# A nanobody against the FAD assembly factor SdhE

A glutamate in a short loop stands out at this site on SdhE, an FAD assembly factor from Sterolibacterium, with acidic neighbours and leucines around it. All structures and changes in binding described here come from computation, and none has been checked by experiment.

Target: MNMNPPVLSPGRLRWHSRRALLELDLVLERFWQRQEQDGKPLDDEQAQILGELLQLEDHDLWDMLCGRQAVADPRWQALVATLAKV

Starting nanobody: QVQLVESGGGLVQAGDSLRLACAASGITDSINIMGWFRQAPGKEREYIARIYKFGNLTYYADSVKGRYTISRDNAKNTAYLQMNSLKPEDTANYYCAAKRAPYGRSSLEDYDYWGQGTQVTVSS

In silico complex, binder last:
Amino acid sequence: MNMNPPVLSPGRLRWHSRRALLELDLVLERFWQRQEQDGKPLDDEQAQILGELLQLEDHDLWDMLCGRQAVADPRWQALVATLAKV
Amino acid sequence: QVQLVESGGGLVQAGDSLRLACAASGITDSINIMGWFRQAPGKEREYIARIYKFGNLTYYADSVKGRYTISRDNAKNTAYLQMNSLKPEDTANYYCAAKRAPYGRSSLEDYDYWGQGTQVTVSS
């Protein structure tokens, strides 16, 4: 058996992308629509990082996406930049 | 299934520093956020700081920003609150709390596990 904790499935990541903060919910929905259109699945690193970002409170995540707060972890920078452009 | 024990409270003079610790035990792997609250007599509980398991991301209430620093040692399952430049108005019971990942489905101050509190008293 694999000893590493599993990365969340795309379905679970998408489920956790629904948010009460409207701007954040819309950004995440646009992200997933682009993922469907591209047909290219997230690799394990991208899925891990998205899983980490989705565990933030809505306003903490939104502040990074809109630029009010610096990206706290260098590993997050590429995905935060992608989310900010959707 | 998670127990939180605060320590480090006490009586200090205005201007002093104090460091609180919150040790988590039990089934701690799922704890994502550790936070500190405080409650002075006759006042509502105040959410003062939080720290995530990863990313070194923190938050502070305006009342303590610049004076308090939250940190976390994941290997020890322990969060710390360094409190500097203490004022009499910081006198309160300080509570540690811990939360599993909210995934946008819990309110900001809705935490899963709570400590019993540790008293901090700042005399003038």

Numbering is sequential along each chain, rather than by an antibody scheme. Edited residues always belong to the nanobody. At the start, its Lys99 forms a salt bridge with that glutamate, target Glu57, and its Arg50 forms one with target Asp60.

## CDR2 and the acidic loop

Step 1 changes Tyr52 to Arg and Phe54 to Tyr. Tyr52 lies against target Leu56 and hydrogen-bonds to the Asp60 side chain and Glu57 backbone, while Phe54 rests on target Glu52 and Gln55. The variant is predicted to bind far worse, and no reliable pose emerges. Arginine might complement the acids, but probably cannot reproduce the ring's fit.

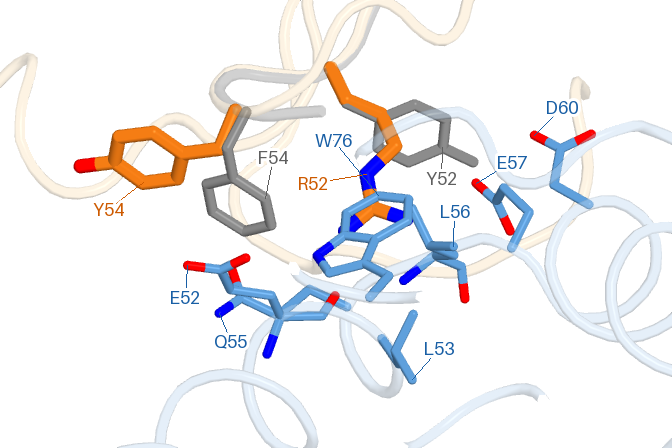
Tyr52 to Arg and Phe54 to Tyr, overlaid on the earlier pose near target Glu52, Glu57 and Asp60, with old side chains gray, new ones orange and target residues blue. Dashes in these pictures mark polar contacts in a single prediction; the text goes by what most predictions agree on, which may be fewer bonds.

Step 2 takes Phe54 to Tyr again, with Thr58 to Ala and Pro102 to Arg. Thr58 has no lasting contact, and Pro102 sits on target Glu57. The modelled interface improves, making this the current lead. Tyr54 stays on target Glu52, Arg102 only grazes the target, and nanobody Leu57 moves onto target Met64 and Gln69. Credit cannot be divided, but Tyr54 looks tolerable, which points to Arg52 as the earlier problem.

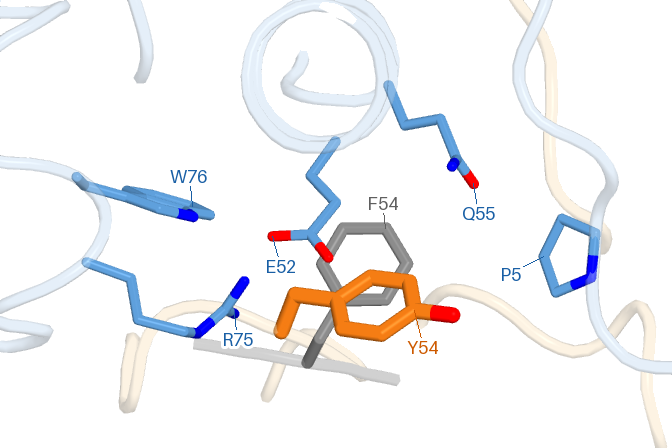
Phe54 to Tyr beside target Pro5, Glu52 and Gln55.

Step 3 combines Tyr52 to Phe, Tyr59 to Val and Gly104 to Asn. Besides Tyr52's contacts, this involves Tyr59's packing on target Asp60 and Gly104's light touch near target His16. The predicted effect is negative. Phe52 keeps target Leu56 but loses both hydrogen bonds, Val59 hardly reaches Asp60, and Asn104 finds no partner. The missing hydroxyls and shorter reach plausibly contribute.

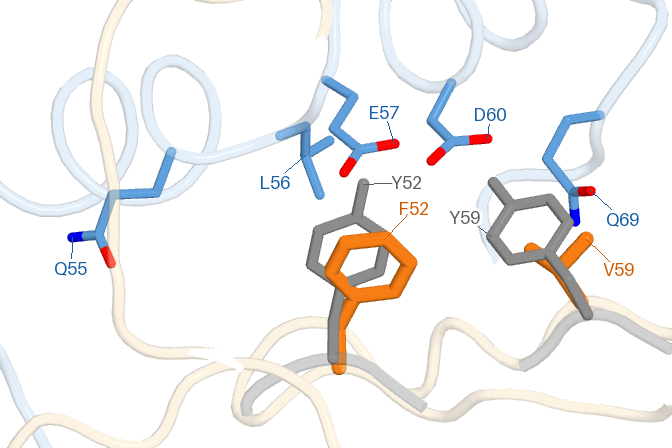
Tyr52 to Phe and Tyr59 to Val near target Leu56, Asp60 and Gln69.

In step 4, the edits are Tyr52 to His, at the acidic loop, and Arg102 to Val, where arginine brushes target Leu54 and Gln55. The result is far inferior by the score. His52 still bonds to target Asp60 but not to the Glu57 backbone, and Val102 makes no stable contact. A smaller polar ring may do only part of tyrosine's job.

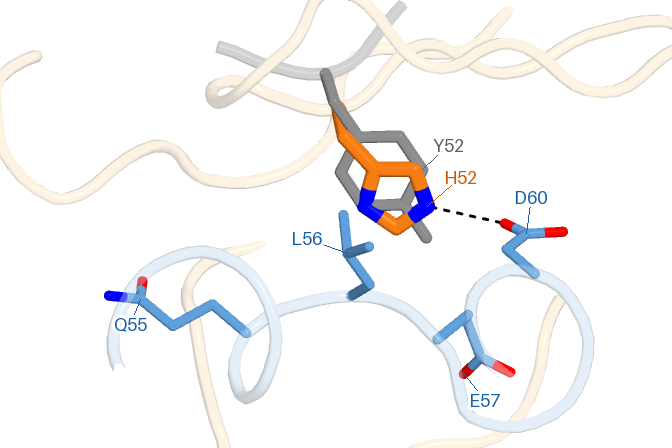
Tyr52 to His among target Leu56, Glu57 and Asp60.

## CDR3 and its partners in CDR2

Step 5 changes Ser107 to Pro and Glu109 to Ser, neither of which has a steady target contact. This is expected to enhance affinity, and becomes the current lead. The new residues also stay clear, though nanobody Arg105 now lies against target Arg19. Proline may stiffen CDR3, and removing a negative charge may suit an acidic site, but the contacts establish neither.

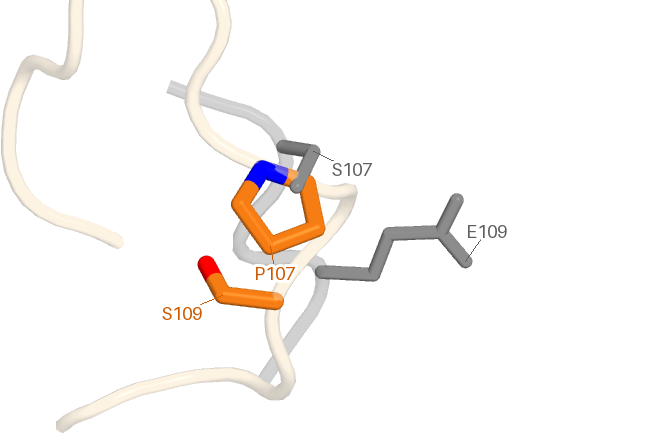
Glu109 to Ser and Ser107 to Pro, with no target residue near enough to draw.

Step 6 tries Tyr52 to His, Tyr54 to Trp and Tyr103 to Arg. Tyr52 holds the acidic loop, Tyr54 touches target Pro5 and Glu52, and Tyr103 covers target His16, Leu54 and Gln55, hydrogen-bonding to the last. The modelled interface deteriorates sharply. The pose shifts, Trp54 reaches target Trp76, and Arg103 merely skims His16. Since His52 keeps both hydrogen bonds here, lost aromatic packing at 103 may contribute.

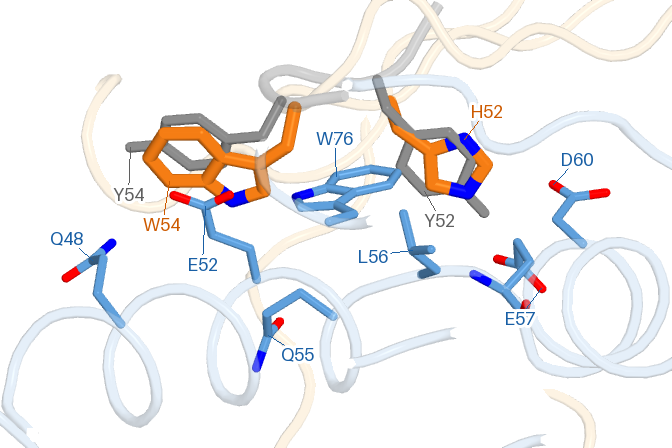
Tyr52 to His and Tyr54 to Trp near target Glu52, Asp60 and Trp76.

Step 7 pairs Tyr52 to Leu with Gly55 to Arg. Tyr52 has its usual contacts, and Gly55 sits just off target Ala72, Asp73 and Trp76. The edits are expected to reduce affinity greatly, and no dependable pose is found. Leucine has no hydroxyl for target Asp60, and arginine may be too bulky for the glycine's place.

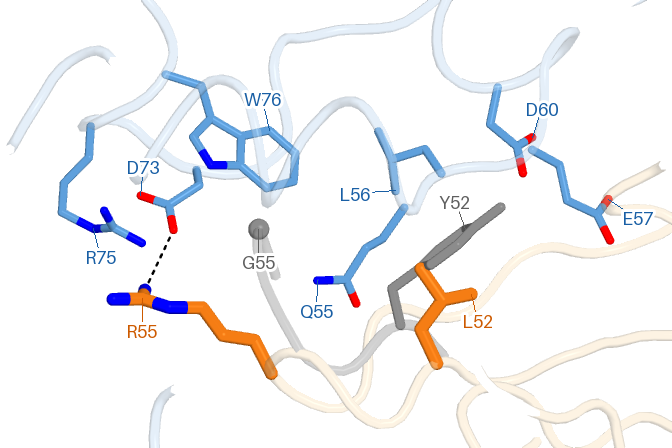
Tyr52 to Leu and Gly55 to Arg near target Asp60, Asp73 and Trp76.

Step 8 makes Leu57 to Ile and Arg105 to Glu. Leu57 nestles against target Leu56, Met64 and Gln69, while Arg105 lies along target Arg18 and Arg19, bonding backbone to backbone with Arg18. The predicted effect is strongly negative. Ile57 switches to target Ala72 and Trp76, Glu105 loses contact, and nanobody Gly104 loses its backbone bond to target His16. Charge reversal looks attractive beside arginines, but packing and backbone geometry may matter more.

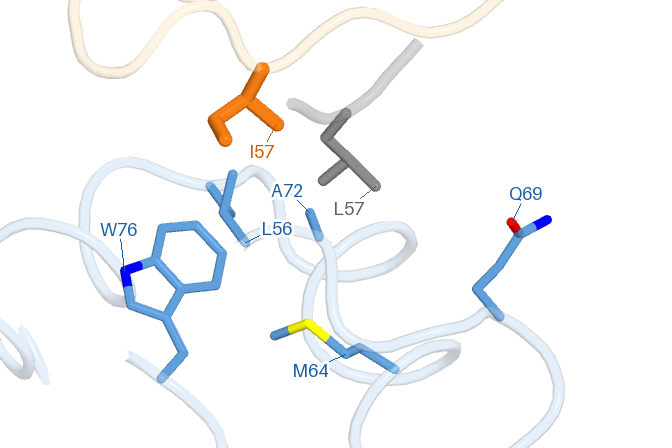
Leu57 to Ile among target Leu56, Met64, Ala72 and Trp76.

Step 9 revisits the acidic loop, the Trp76 edge and the target's arginines with Tyr52 to Val, Gly55 to Lys and Arg105 to Asp, respectively. The nanobody is predicted to bind much worse. With no trustworthy pose to inspect, the cause is unclear, though each edit resembles an earlier unfavorable one.

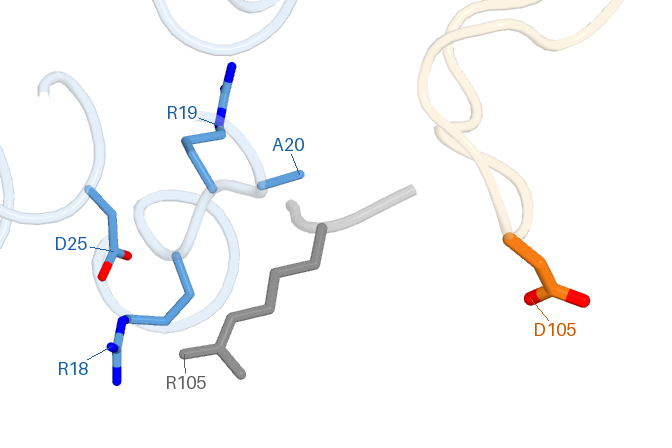
Arg105 to Asp, overlaid on the earlier pose near target Arg18 and Arg19.

Step 10 brings Tyr52 to His and Tyr103 to Met, replacing the rings on target Asp60 and Gln55. By the score, it is greatly inferior. His52 keeps its Asp60 bond but loses the backbone one, and Met103 scarcely meets target His16. A flexible chain seems a poor substitute for the flat ring, although the histidine confounds that reading.

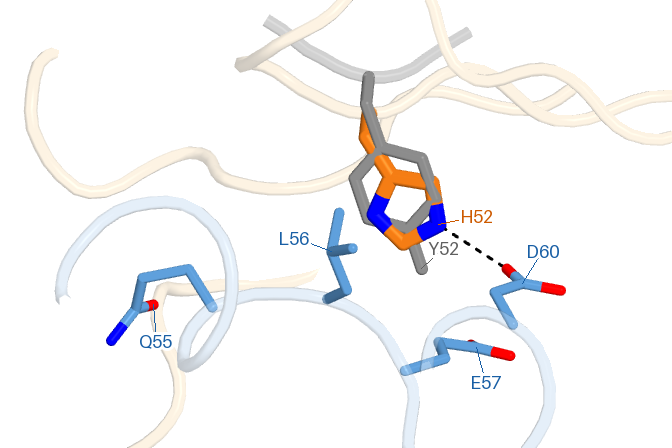
Tyr52 to His beside target Leu56, Glu57 and Asp60.

## The glycines and the flanking patches

Step 11 changes Leu57 to Trp, in the target's Met64 patch, and Gly104 to Gln, at the backbone bond to target His16. A large reduction in affinity is expected. Trp57 spreads across target Asp60, Asp63, Met64 and Gln69, but Gln104 loses the bond, and nanobody Ile33 and Tyr59 lose their packing. The added bulk may push neighbours out of place.

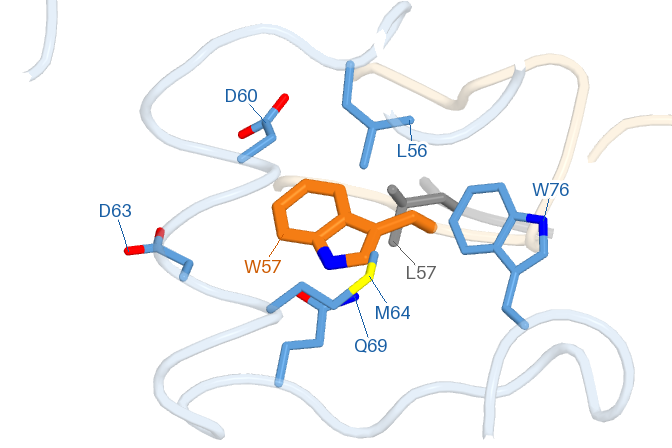
Leu57 to Trp near target Asp60, Asp63, Met64 and Gln69.

Step 12 involves Gly55 to Ala, Asn56 to Ser and Gly104 to Ala. The first two barely reach target Ala72, and Gly104 bonds to target His16. The modelled interface deteriorates badly. Ala55 meets target Trp76, Ser56 has no stable contact, and Ala104 loses the backbone bond. Even a methyl group may disturb loop shapes that glycine permits.

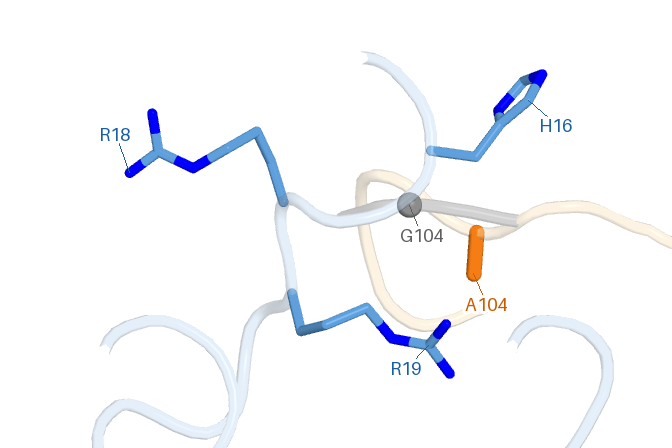
Gly104 to Ala beside target His16, Arg18 and Arg19.

Step 13 comprises Tyr54 to Glu, Tyr59 to His and Tyr103 to Gly, removing rings that lie on target Glu52, Asp60 and Gln55, respectively. Predicted binding is far worse. Glu54 gains a salt bridge with target Arg75 but sits close to the like-charged Glu52, while His59 and Gly103 hardly touch the target. The new ion pair apparently cannot repay so much lost packing.

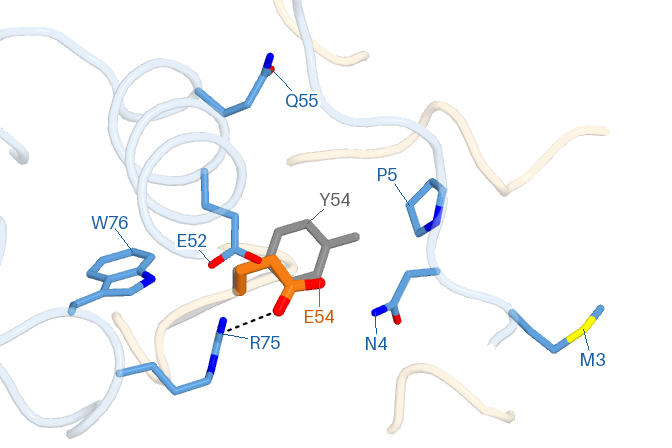
Tyr54 to Glu near target Pro5, Glu52 and Arg75.

## Around target Gln55 and Glu57

Step 14 changes Ala101 to Ser and Leu108 to Ala. Ala101 rests on target Gln55, and Leu108 grazes target Glu57. The variant is superior by the score and becomes the current lead. Neither new residue holds a contact, but nanobody Arg50 adds a salt bridge to Glu57. Nanobody Arg102 settles against target Arg19 despite their like charges, and Tyr103 gives up its main contacts. The benefit may be indirect, through a rearranged CDR3 and better charge pairing.

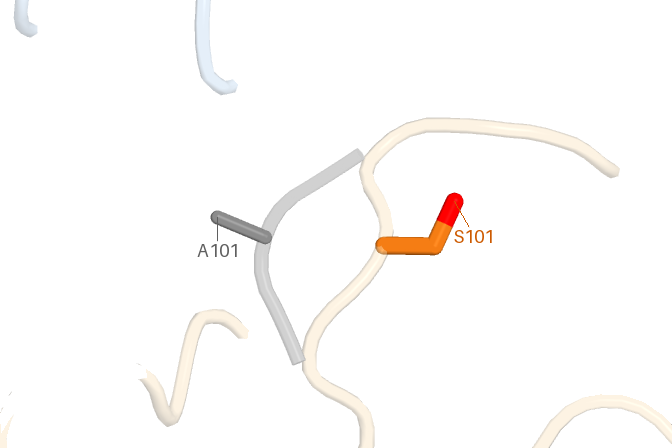
Ala101 to Ser, with the old binder overlaid on the new pose and no target residue close enough to draw.

Step 15 tries Asn32 to His and Ser106 to Tyr. Asn32 hydrogen-bonds to the backbone of target Gln55, and Ser106 to target Glu57. The predicted effect is heavily negative. The pose moves, His32 touches Gln55 without bonding, and Tyr106 has no steady partner. Small polar groups probably fit these spots better than rings.

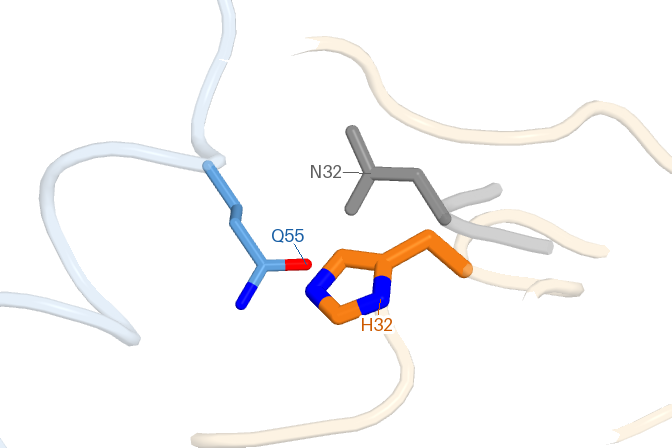
Asn32 to His beside target Gln55.

Step 16 makes Ile33 to Tyr and Gly55 to Ile. Ile33 leans on target Glu57, and Gly55 lies just short of target Trp76. The design is predicted to bind much worse. Tyr33 gains a hydrogen bond to Glu57 and Ile55 contacts target Glu52 and Trp76, but the pose shifts and nanobody Tyr52, Tyr54 and Leu57 each lose some packing. Crowding is the likely cost.

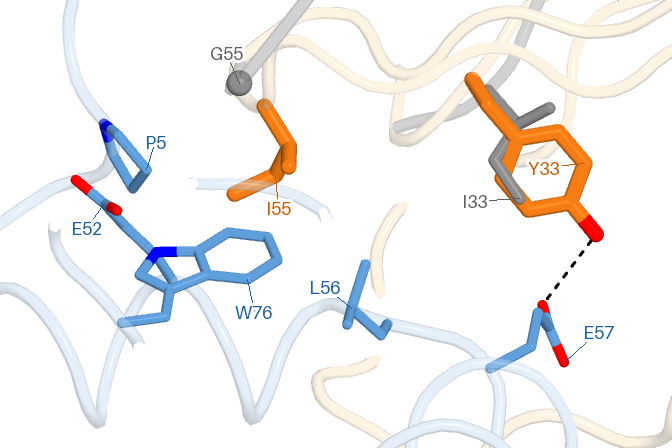
Gly55 to Ile and Ile33 to Tyr near target Glu52, Glu57 and Trp76, with the old binder overlaid on the new pose.

## The whole interface

The best design comes from step 14 and also carries the edits of steps 2 and 5. It is far superior to the start by the score, with a confidently modelled interface.

Its sequence: QVQLVESGGGLVQAGDSLRLACAASGITDSINIMGWFRQAPGKEREYIARIYKYGNLAYYADSVKGRYTISRDNAKNTAYLQMNSLKPEDTANYYCAAKRSRYGRSPASDYDYWGQGTQVTVSS

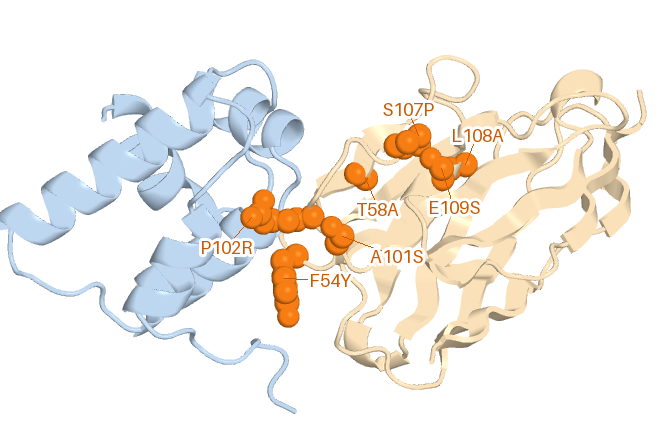
The final complex, with target pale blue, binder pale orange and side chains that differ from the start as orange spheres.

The predictions favor positive and hydrogen-bonding partners for the target's acidic stretch. Nanobody Arg50, Lys99 and Ser106 engage target Glu57, Arg50 also pairs with Asp60, and Arg102 pairs with Asp58. Nanobody Tyr52 supplies both a ring for target Leu56 and hydrogen bonding to the loop, and every variant replacing it is predicted to bind worse.

Around that centre, the models favor a nanobody with Asn32 on the target's Gln55 backbone, compact Ile33 on Glu57, Leu57 in the Met64 patch, and tyrosines at 54 and 59. They disfavor side chains on Gly55 or Gly104, acids at 105, and extra bulk at 32, 33, 57 or 106. Tyr103 seems worth keeping, though its contacts vary. Since edits always come in groups, these single-position preferences remain inferences. CDR3 residues with little or no target contact appear to offer the most room for change.